# Two helices against a VOC domain: residue by residue

The target is a VOC domain-containing protein, and the binder is a small two-helix protein.

Target sequence: MPFAPCLSVQDTAASIAFYKKLGFDVDSSTASPGDDIHMLTYQGGFCGMLYSNADLKKWLPVLADVPIGFAGMFYLAVDNFDAAHDHIAEHAEIVKDTGTDHTGQRMFYFRDPDGYVVGINDNAALQASDLGKYT

Starting binder sequence: HRRLTRAERRRRARQRRYMRIYRKVRRKMKRKIKRHDFKGEEKPLALNKVMQKYNRLQRRYPDNERRTLREINAYIDEVFAAIVALRRRRERRQ

Predicted starting complex, target first:
Amino acid sequence: MPFAPCLSVQDTAASIAFYKKLGFDVDSSTASPGDDIHMLTYQGGFCGMLYSNADLKKWLPVLADVPIGFAGMFYLAVDNFDAAHDHIAEHAEIVKDTGTDHTGQRMFYFRDPDGYVVGINDNAALQASDLGKYT
Amino acid sequence: HRRLTRAERRRRARQRRYMRIYRKVRRKMKRKIKRHDFKGEEKPLALNKVMQKYNRLQRRYPDNERRTLREINAYIDEVFAAIVALRRRRERRQ
């Protein structure tokens, strides 16, 4: 899928600390004054960007009156699902933990500091399912 | 006596390889962003295009670091040149 979220965040330092605690790599090497954007990777895969709400709105003013937070939700497939679950649950609010769904996929969902919801599924179970042939 | 399985060792080696590639990609992008003084949509556009390609190459060549590096380096140059060309078109129109 050619989509990657660019999350507009209120406080980039808070978001960076949060995602790092969860086991993400957050790379600030491309951030600069007035353009505070950071790359978000997990287990070697690029999964999005964190962008200062104020800086984003400077060049995309159609968003000036749009509140931060709700944008549906996002999915991320991870390796070592049980370890990821235990670690993320220690550091973040788990808003739903559904276990195995009707397709055999294991899922849980966490909320970040701005209210964005990320669903975590098991990459190993995805690879073993019929869906794994499309990855 | 915690021992890694063969599969676990292979996964860790792959992740280390991915991080080596990622760091080289990041370094090159940082240099070119600074050189061209990207502003507004230019920086997020560049990051998104390059990192989407990074993901595609990691899926396509999971065990071929040399080929991945060759292809991503060429793609970075192409993306940055395209963004600069768009900037120049906008400047000429004004």

Every structure and every change in binding described here was computed by a model judging predicted interfaces, not measured.

## The start of helix 2 and its inner face

The first design made three replacements in the starting binder, G40A/E41D/M51Q. With these in place, binding to the target was likely to be far poorer, so the starting binder stayed the reference. G40, in the loop before helix 2, sat loosely near the target's Y51 and W59. E41 lay against W59, and M51 rested on M39 and F46. The variant gave no dependable model of the new contacts. One plausible factor is that polar glutamine suits the greasy M39 and F46 less well than methionine, but the three replacements were not separated.

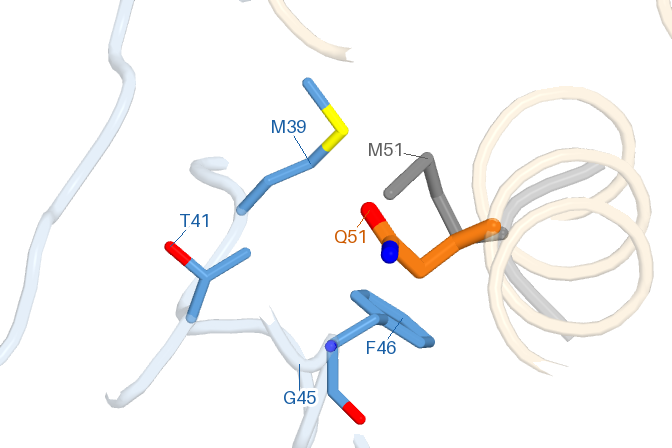
M51Q, laid onto the earlier design's pose, with the old side chain in gray, the new one in orange and the target's M39, T41, G45 and F46 in blue. These views use one predicted model apiece and draw its polar contacts as dashes; the text goes by what most predictions agree on, which may be fewer bonds.

The next design put F38Y/P44V/N48M into the same reference. According to the prediction, this variant bound the target far worse than the reference, which was kept. F38, in the loop, had only a slight contact with the target's D35. P44 touched I37, Y51 and W59, while N48 sat lightly beside A4, F46 and M49. No trustworthy arrangement emerged for the new side chains, so the contacts don't explain the loss or say which replacement caused it.

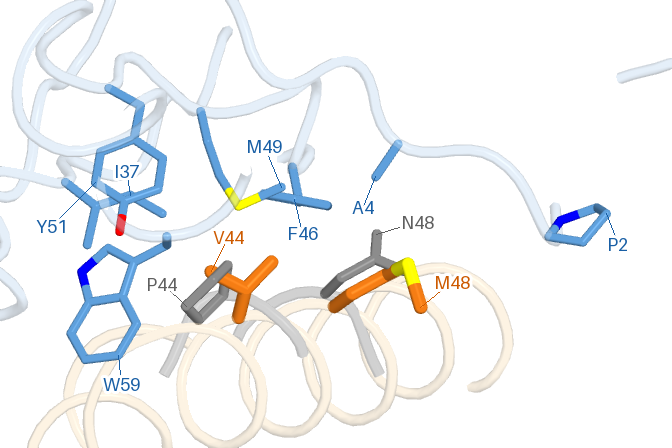
P44V and N48M beside the target's P2, A4, I37, F46, M49, Y51 and W59.

R11K/M51R came next, pairing a position on helix 1 with one on helix 2. As a result, predicted affinity toward the target was largely lost, and the reference did not change. R11 had been only loosely near the target's N80, and lysine keeps its positive charge. M51 had been seated on M39 and F46, where arginine would bring a charge to a nonpolar patch. That is the likelier source of trouble, though the model offered no reliable pose to confirm it.

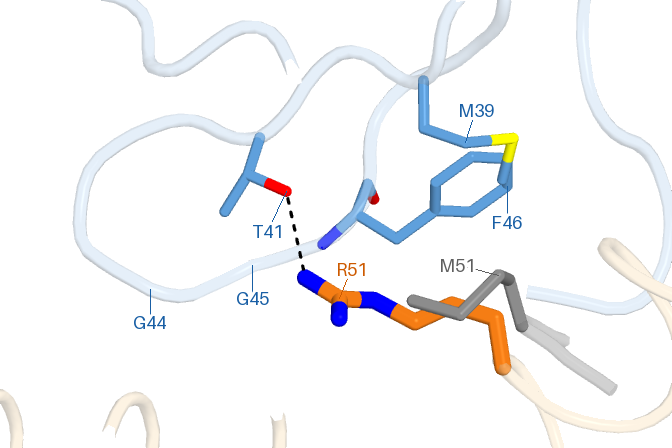
M51R beside the target's M39, T41, G44, G45 and F46.

R11L/E41K/N48W was then tried on the starting binder. With it, predicted binding came out weaker than for the reference, which again stood. The replaced side chains had been R11 near the target's N80, E41 against W59, and N48 close to A4, F46 and M49. With no confident placement for leucine, lysine or tryptophan, the cause stays open.

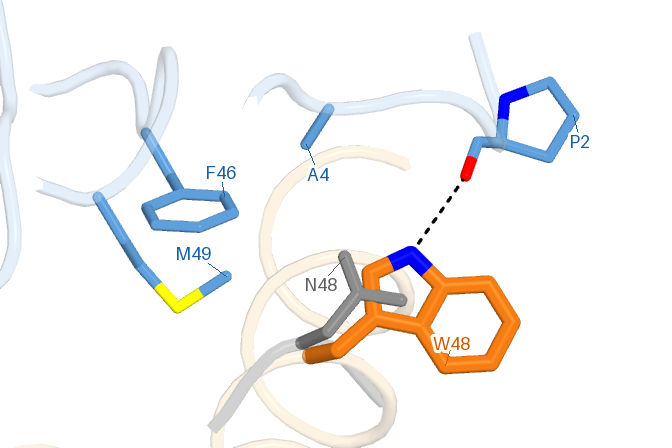
N48W beside the target's P2, A4, F46 and M49.

## Across L47, Q52 and R26

L47I/Q52W changed two helix 2 positions. The complex with the target was predicted to form about as readily as the reference's, so the pair was not carried forward. I47 kept the contacts of L47 with the target's T30, I37, M39 and M49, and added F46. Q52 had touched P2 and hydrogen-bonded to its backbone; W52 spread over P2, F3 and A4 and hydrogen-bonded to the backbone of F3 instead. K43 also gained a hydrogen bond to the backbone of D35, while I33 lost T30. These gains and losses may roughly have cancelled.

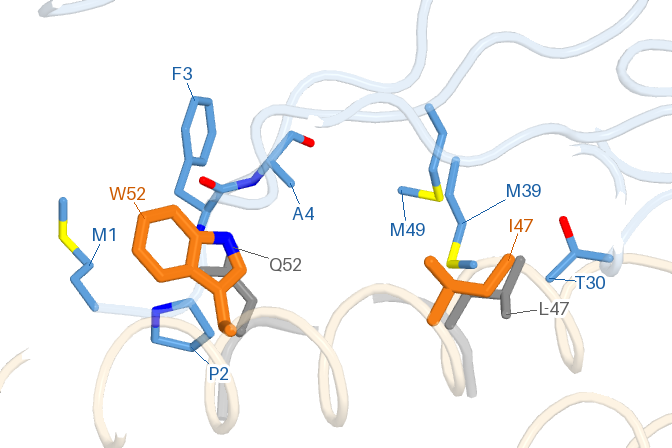
L47I and Q52W beside the target's M1, P2, F3, A4, T30, M39 and M49.

R26D was a single replacement on helix 1. It is worth a look, because it was predicted to impair binding badly, and R26 stayed in the reference. R26 had formed a salt bridge with the target's D27 and also touched S29. Aspartate reverses the charge, so repulsion from D27 is a reasonable inference, even though the new interface could not be modelled with confidence.

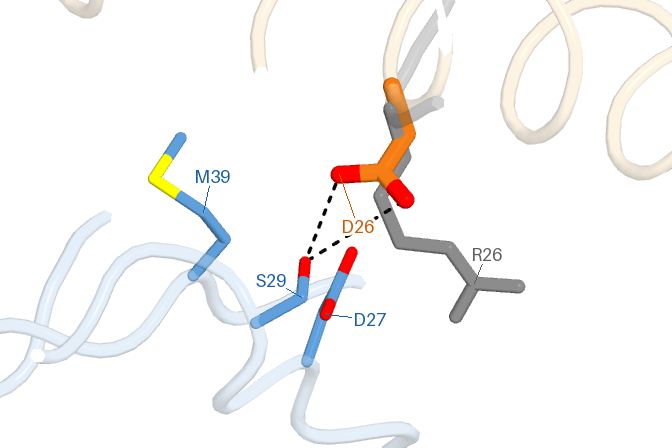
R26D beside the target's D27, S29 and M39.

## Position 44 and its surroundings

P44F was also made alone. With it, binding to the target was likely to be better, and F44 entered the reference. P44 had touched the target's I37, Y51 and W59; F44 instead met C6, M49 and W59. Elsewhere, R11 reached D79 and the backbone of G40 hydrogen-bonded to D35, while R26 lost S29, I33 lost T30 and L47 lost M49. The larger aromatic side chain probably helped by giving more nonpolar surface to its neighbors.

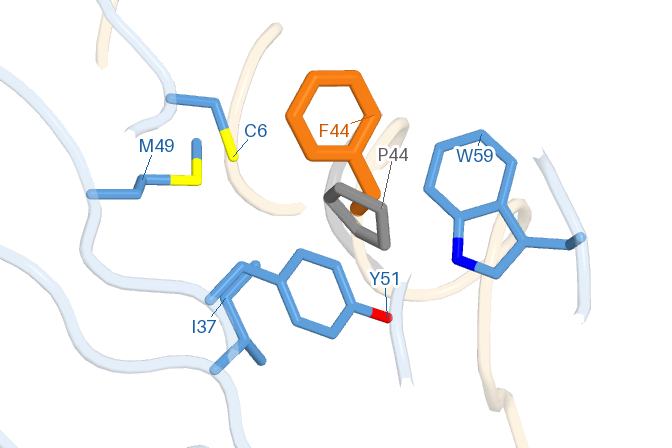
P44F beside the target's C6, I37, M49, Y51 and W59.

R26K/K30T/Q52F was built on that new reference. According to the prediction, the variant bound the target far worse than the reference, and F44 alone was kept. K26 preserved the salt bridge with the target's D27. T30 gained contact and a hydrogen bond with S29, which K30 had only approached. F52 touched P2, F3, A4 and F46 but gave up the hydrogen bond to the backbone of P2. R59 gained a hydrogen bond to the backbone of T135, while Q15 lost Q43 and Y22 lost its close contact with D27 and M39. These mixed changes don't account for so large a drop.

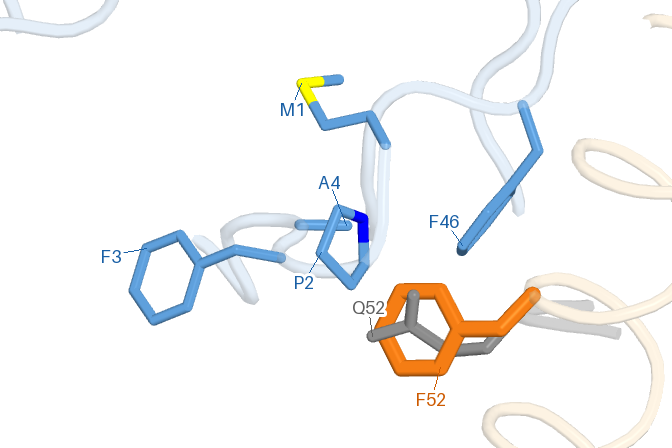
Q52F beside the target's M1, P2, F3, A4 and F46.

F44Y/N48E followed. As a result, predicted affinity toward the target was largely lost, and the reference held. Y44 met the same target residues as F44, namely C6, M49 and W59, and E48 stayed against M49 as N48 had. R26 even regained S29, I33 regained T30, and Q58 hydrogen-bonded to the backbone of G44. Contacts alone therefore miss the problem; one possibility is the charge that glutamate placed beside nonpolar M49.

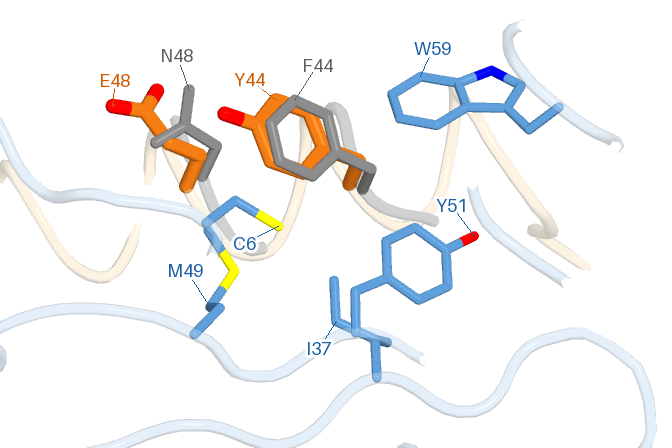
F44Y and N48E beside the target's C6, I37, M49, Y51 and W59.

Y22R/M29K/F44M altered both helices. With it, predicted binding came out far weaker than for the reference, which was retained. Y22 had hydrogen-bonded to the target's D27 and touched D27, M39 and T41. M29 had rested on M39, and F44 on C6, M49 and W59. No reliable new pose was found. Placing two positive charges near nonpolar M39 may have hurt, but the replacements were not tested apart.

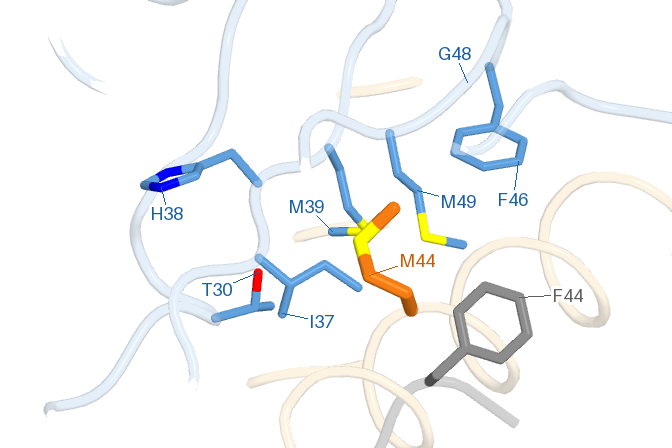
F44M, laid onto the earlier design's pose, beside the target's T30, I37, H38, M39, F46, G48 and M49.

## Further along helix 2, and the loop before it

L47F/N55F brought two phenylalanines to helix 2. The complex with the target was predicted to form far less readily, so neither was adopted. L47 had touched the target's T30 and I37, while N55 had contacted F46 and hydrogen-bonded to its backbone. A phenylalanine side chain cannot make that hydrogen bond, which may be part of the loss; the variant's own contacts could not be modelled reliably.

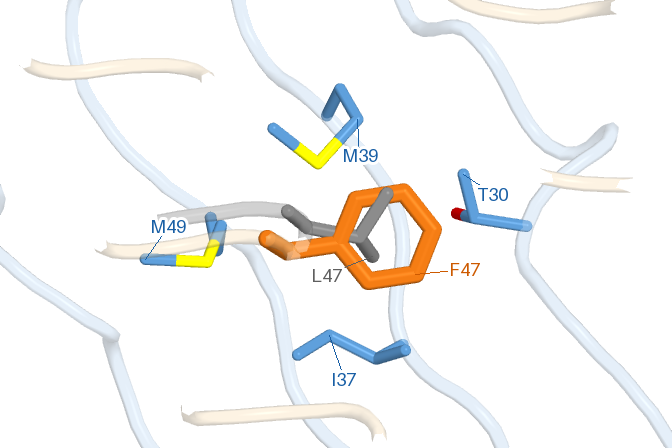
L47F beside the target's T30, I37, M39 and M49.

E8K/F44T/Q52R is worth a look, because it was predicted to impair binding plainly, leaving the reference as it was. Position 8 had no steady contact with the target before or after. T44 held on to W59 but lost C6 and M49. R52 kept the hydrogen bond to the backbone of P2 and the contact with P2, and added A4. R26 gained S29 and L47 gained M49, while N48 lost M49. Threonine is smaller and more polar than phenylalanine, a possible but unisolated reason.

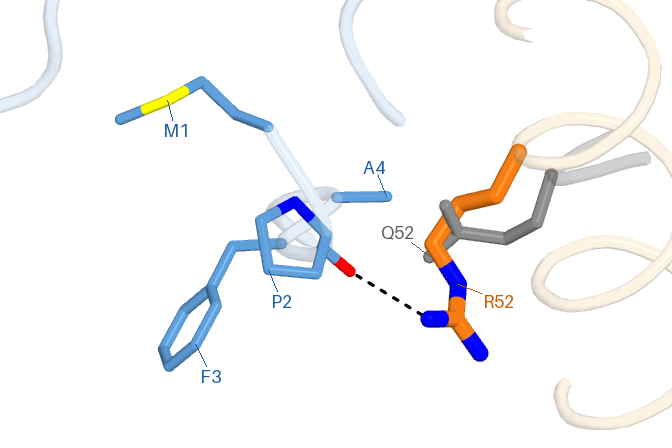
Q52R beside the target's M1, P2, F3 and A4.

G40L tested the loop by itself. With this replacement, binding to the target was likely to be far poorer, and G40 stayed. Its backbone had hydrogen-bonded to the target's D35. Leucine adds a bulky side chain where glycine has none, so crowding is a fair inference, though no confident pose shows it.

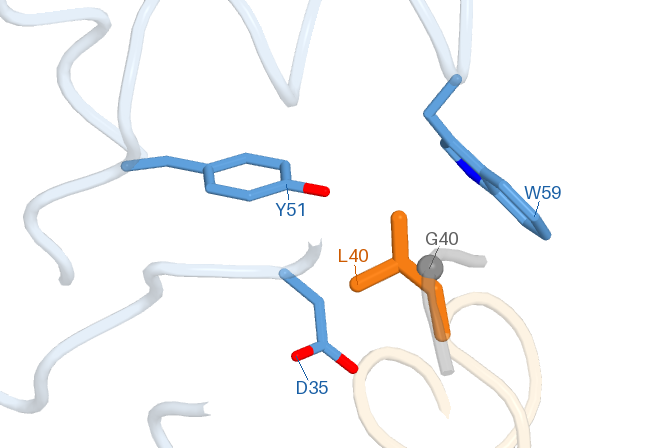
G40L beside the target's D35, Y51 and W59.

## Position 22 on helix 1

Q15S/Y22I/M51F was the next design. According to the prediction, it bound the target far worse than the reference, which did not move. S15 lost the contact of Q15 with the target's Q43. I22 kept T41 but lost D27, M39 and the hydrogen bond to D27. F51 still met M39 and F46. R26 gained a salt bridge with D25 and a hydrogen bond to T41, and I33 gained T30; R11 lost D79, M29 lost M39 and K43 lost I37. The smaller, non-aromatic isoleucine may have covered this patch poorly.

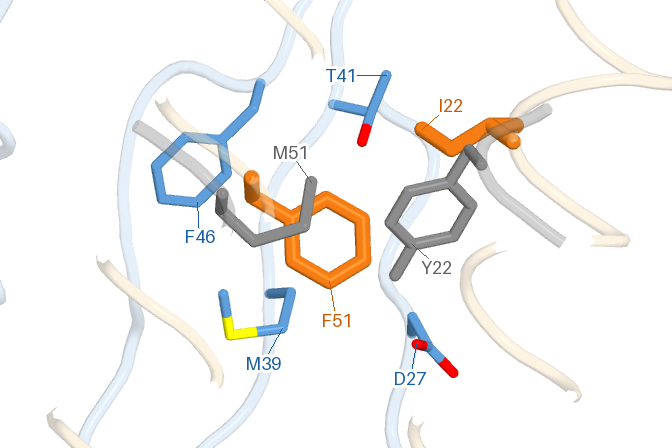
Y22I and M51F beside the target's D27, M39, T41 and F46.

E8S/Y22F was made on the same F44 reference. As a result, predicted affinity toward the target was gained, and both replacements joined the reference. Position 8 again had no steady contact. F22 gave up tyrosine's hydrogen bond to the target's D27 but stayed against D27, M39 and T41. M19 gained D25, K30 gained S29 and I33 gained T30. An aromatic ring without the polar hydroxyl may suit this spot, although E8S was not separated from it.

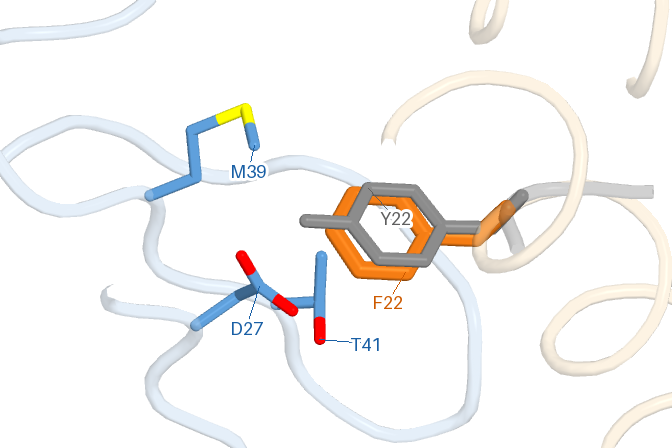
Y22F beside the target's D27, M39 and T41.

## Both helices at once

R26A/F44P/Y54Q changed three positions, returning position 44 to proline. With it, predicted binding came out stronger than for the reference, and all three were carried forward. A26 lost the salt bridge with the target's D27, keeping only light contacts. P44 met Y51 and W59 but no longer C6 or M49. Q54 lost the contact of Y54 with F46 and its hydrogen bond to the backbone of G44. Meanwhile Q15 gained G44, and Y18 gained G45 and a hydrogen bond to the backbone of F46. M19 lost G44, and the backbone of G40 lost its hydrogen bond to D35. The new contacts of Y18 may have compensated, but no single replacement can be credited.

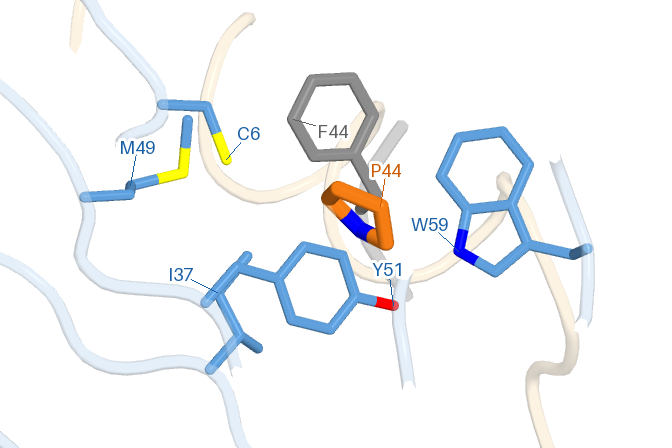
F44P beside the target's C6, I37, M49, Y51 and W59.

M29Q/E41G was built on that design. Its complex with the target was predicted to form less readily, so M29 and E41 remained. Q29 lost the target's M39 and only brushed T30; G41 kept just a trace of E41's contact with W59. Q15 gained hydrogen bonds to D79 and the backbone of Q43, and Y18 gained F46, but M19 lost D25, P44 lost W59 and L47 lost M49. Polar glutamine is probably a poorer partner for M39 than methionine.

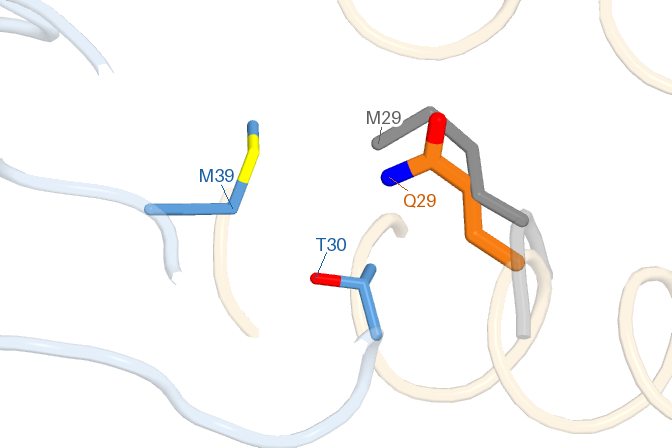
M29Q beside the target's T30 and M39.

The best design overall was the one that introduced R26A/F44P/Y54Q, predicted to bind far better than the starting binder. It differs from the start by E8S, Y22F, R26A and Y54Q.

Best binder sequence: HRRLTRASRRRRARQRRYMRIFRKVARKMKRKIKRHDFKGEEKPLALNKVMQKQNRLQRRYPDNERRTLREINAYIDEVFAAIVALRRRRERRQ

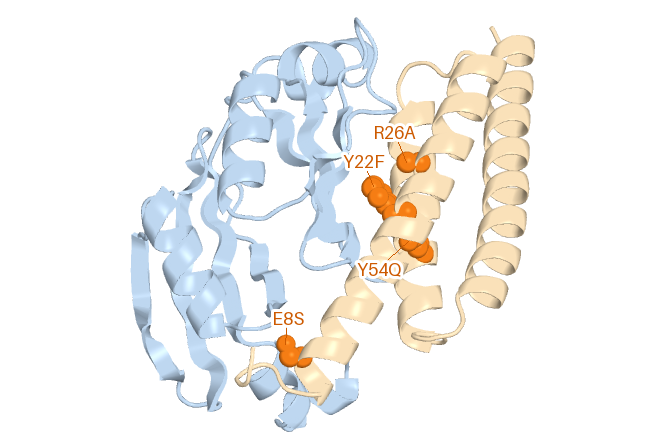
The whole complex, with the target in pale blue, the binder in pale orange and the side chains that differ from the start as orange spheres.

## What this target wants from a binder

The predictions favor a nonpolar core facing the target's M39, F46, I37 and M49. M29, L47 and M51 supply it, and F22 adds an aromatic ring. Polar or charged replacements at 29 and 51 appeared only in losing designs, as did M51F, but always in company. At 47, isoleucine came out comparable alongside Q52W, whereas phenylalanine lost alongside N55F.

Around that core, polar side chains do local work. K43 pairs with D35, R11 with D79, and N55 and Y18 bond to the backbone of F46. Of these, K43 and Y18 were never replaced, so their value is inferred from contacts alone. Near D27, a negative charge at 26 is best avoided, while the salt bridge looks dispensable, since alanine was part of a better design.

G40 is best left as glycine: leucine alone was predicted to be very costly. Position 44 depends on its surroundings. Phenylalanine alone improved on proline at first, yet proline returned within a better combination; valine, tyrosine, methionine and threonine occurred only in weaker ones. E41 and N48 also look best kept, with less certainty, because their replacements were never tested alone.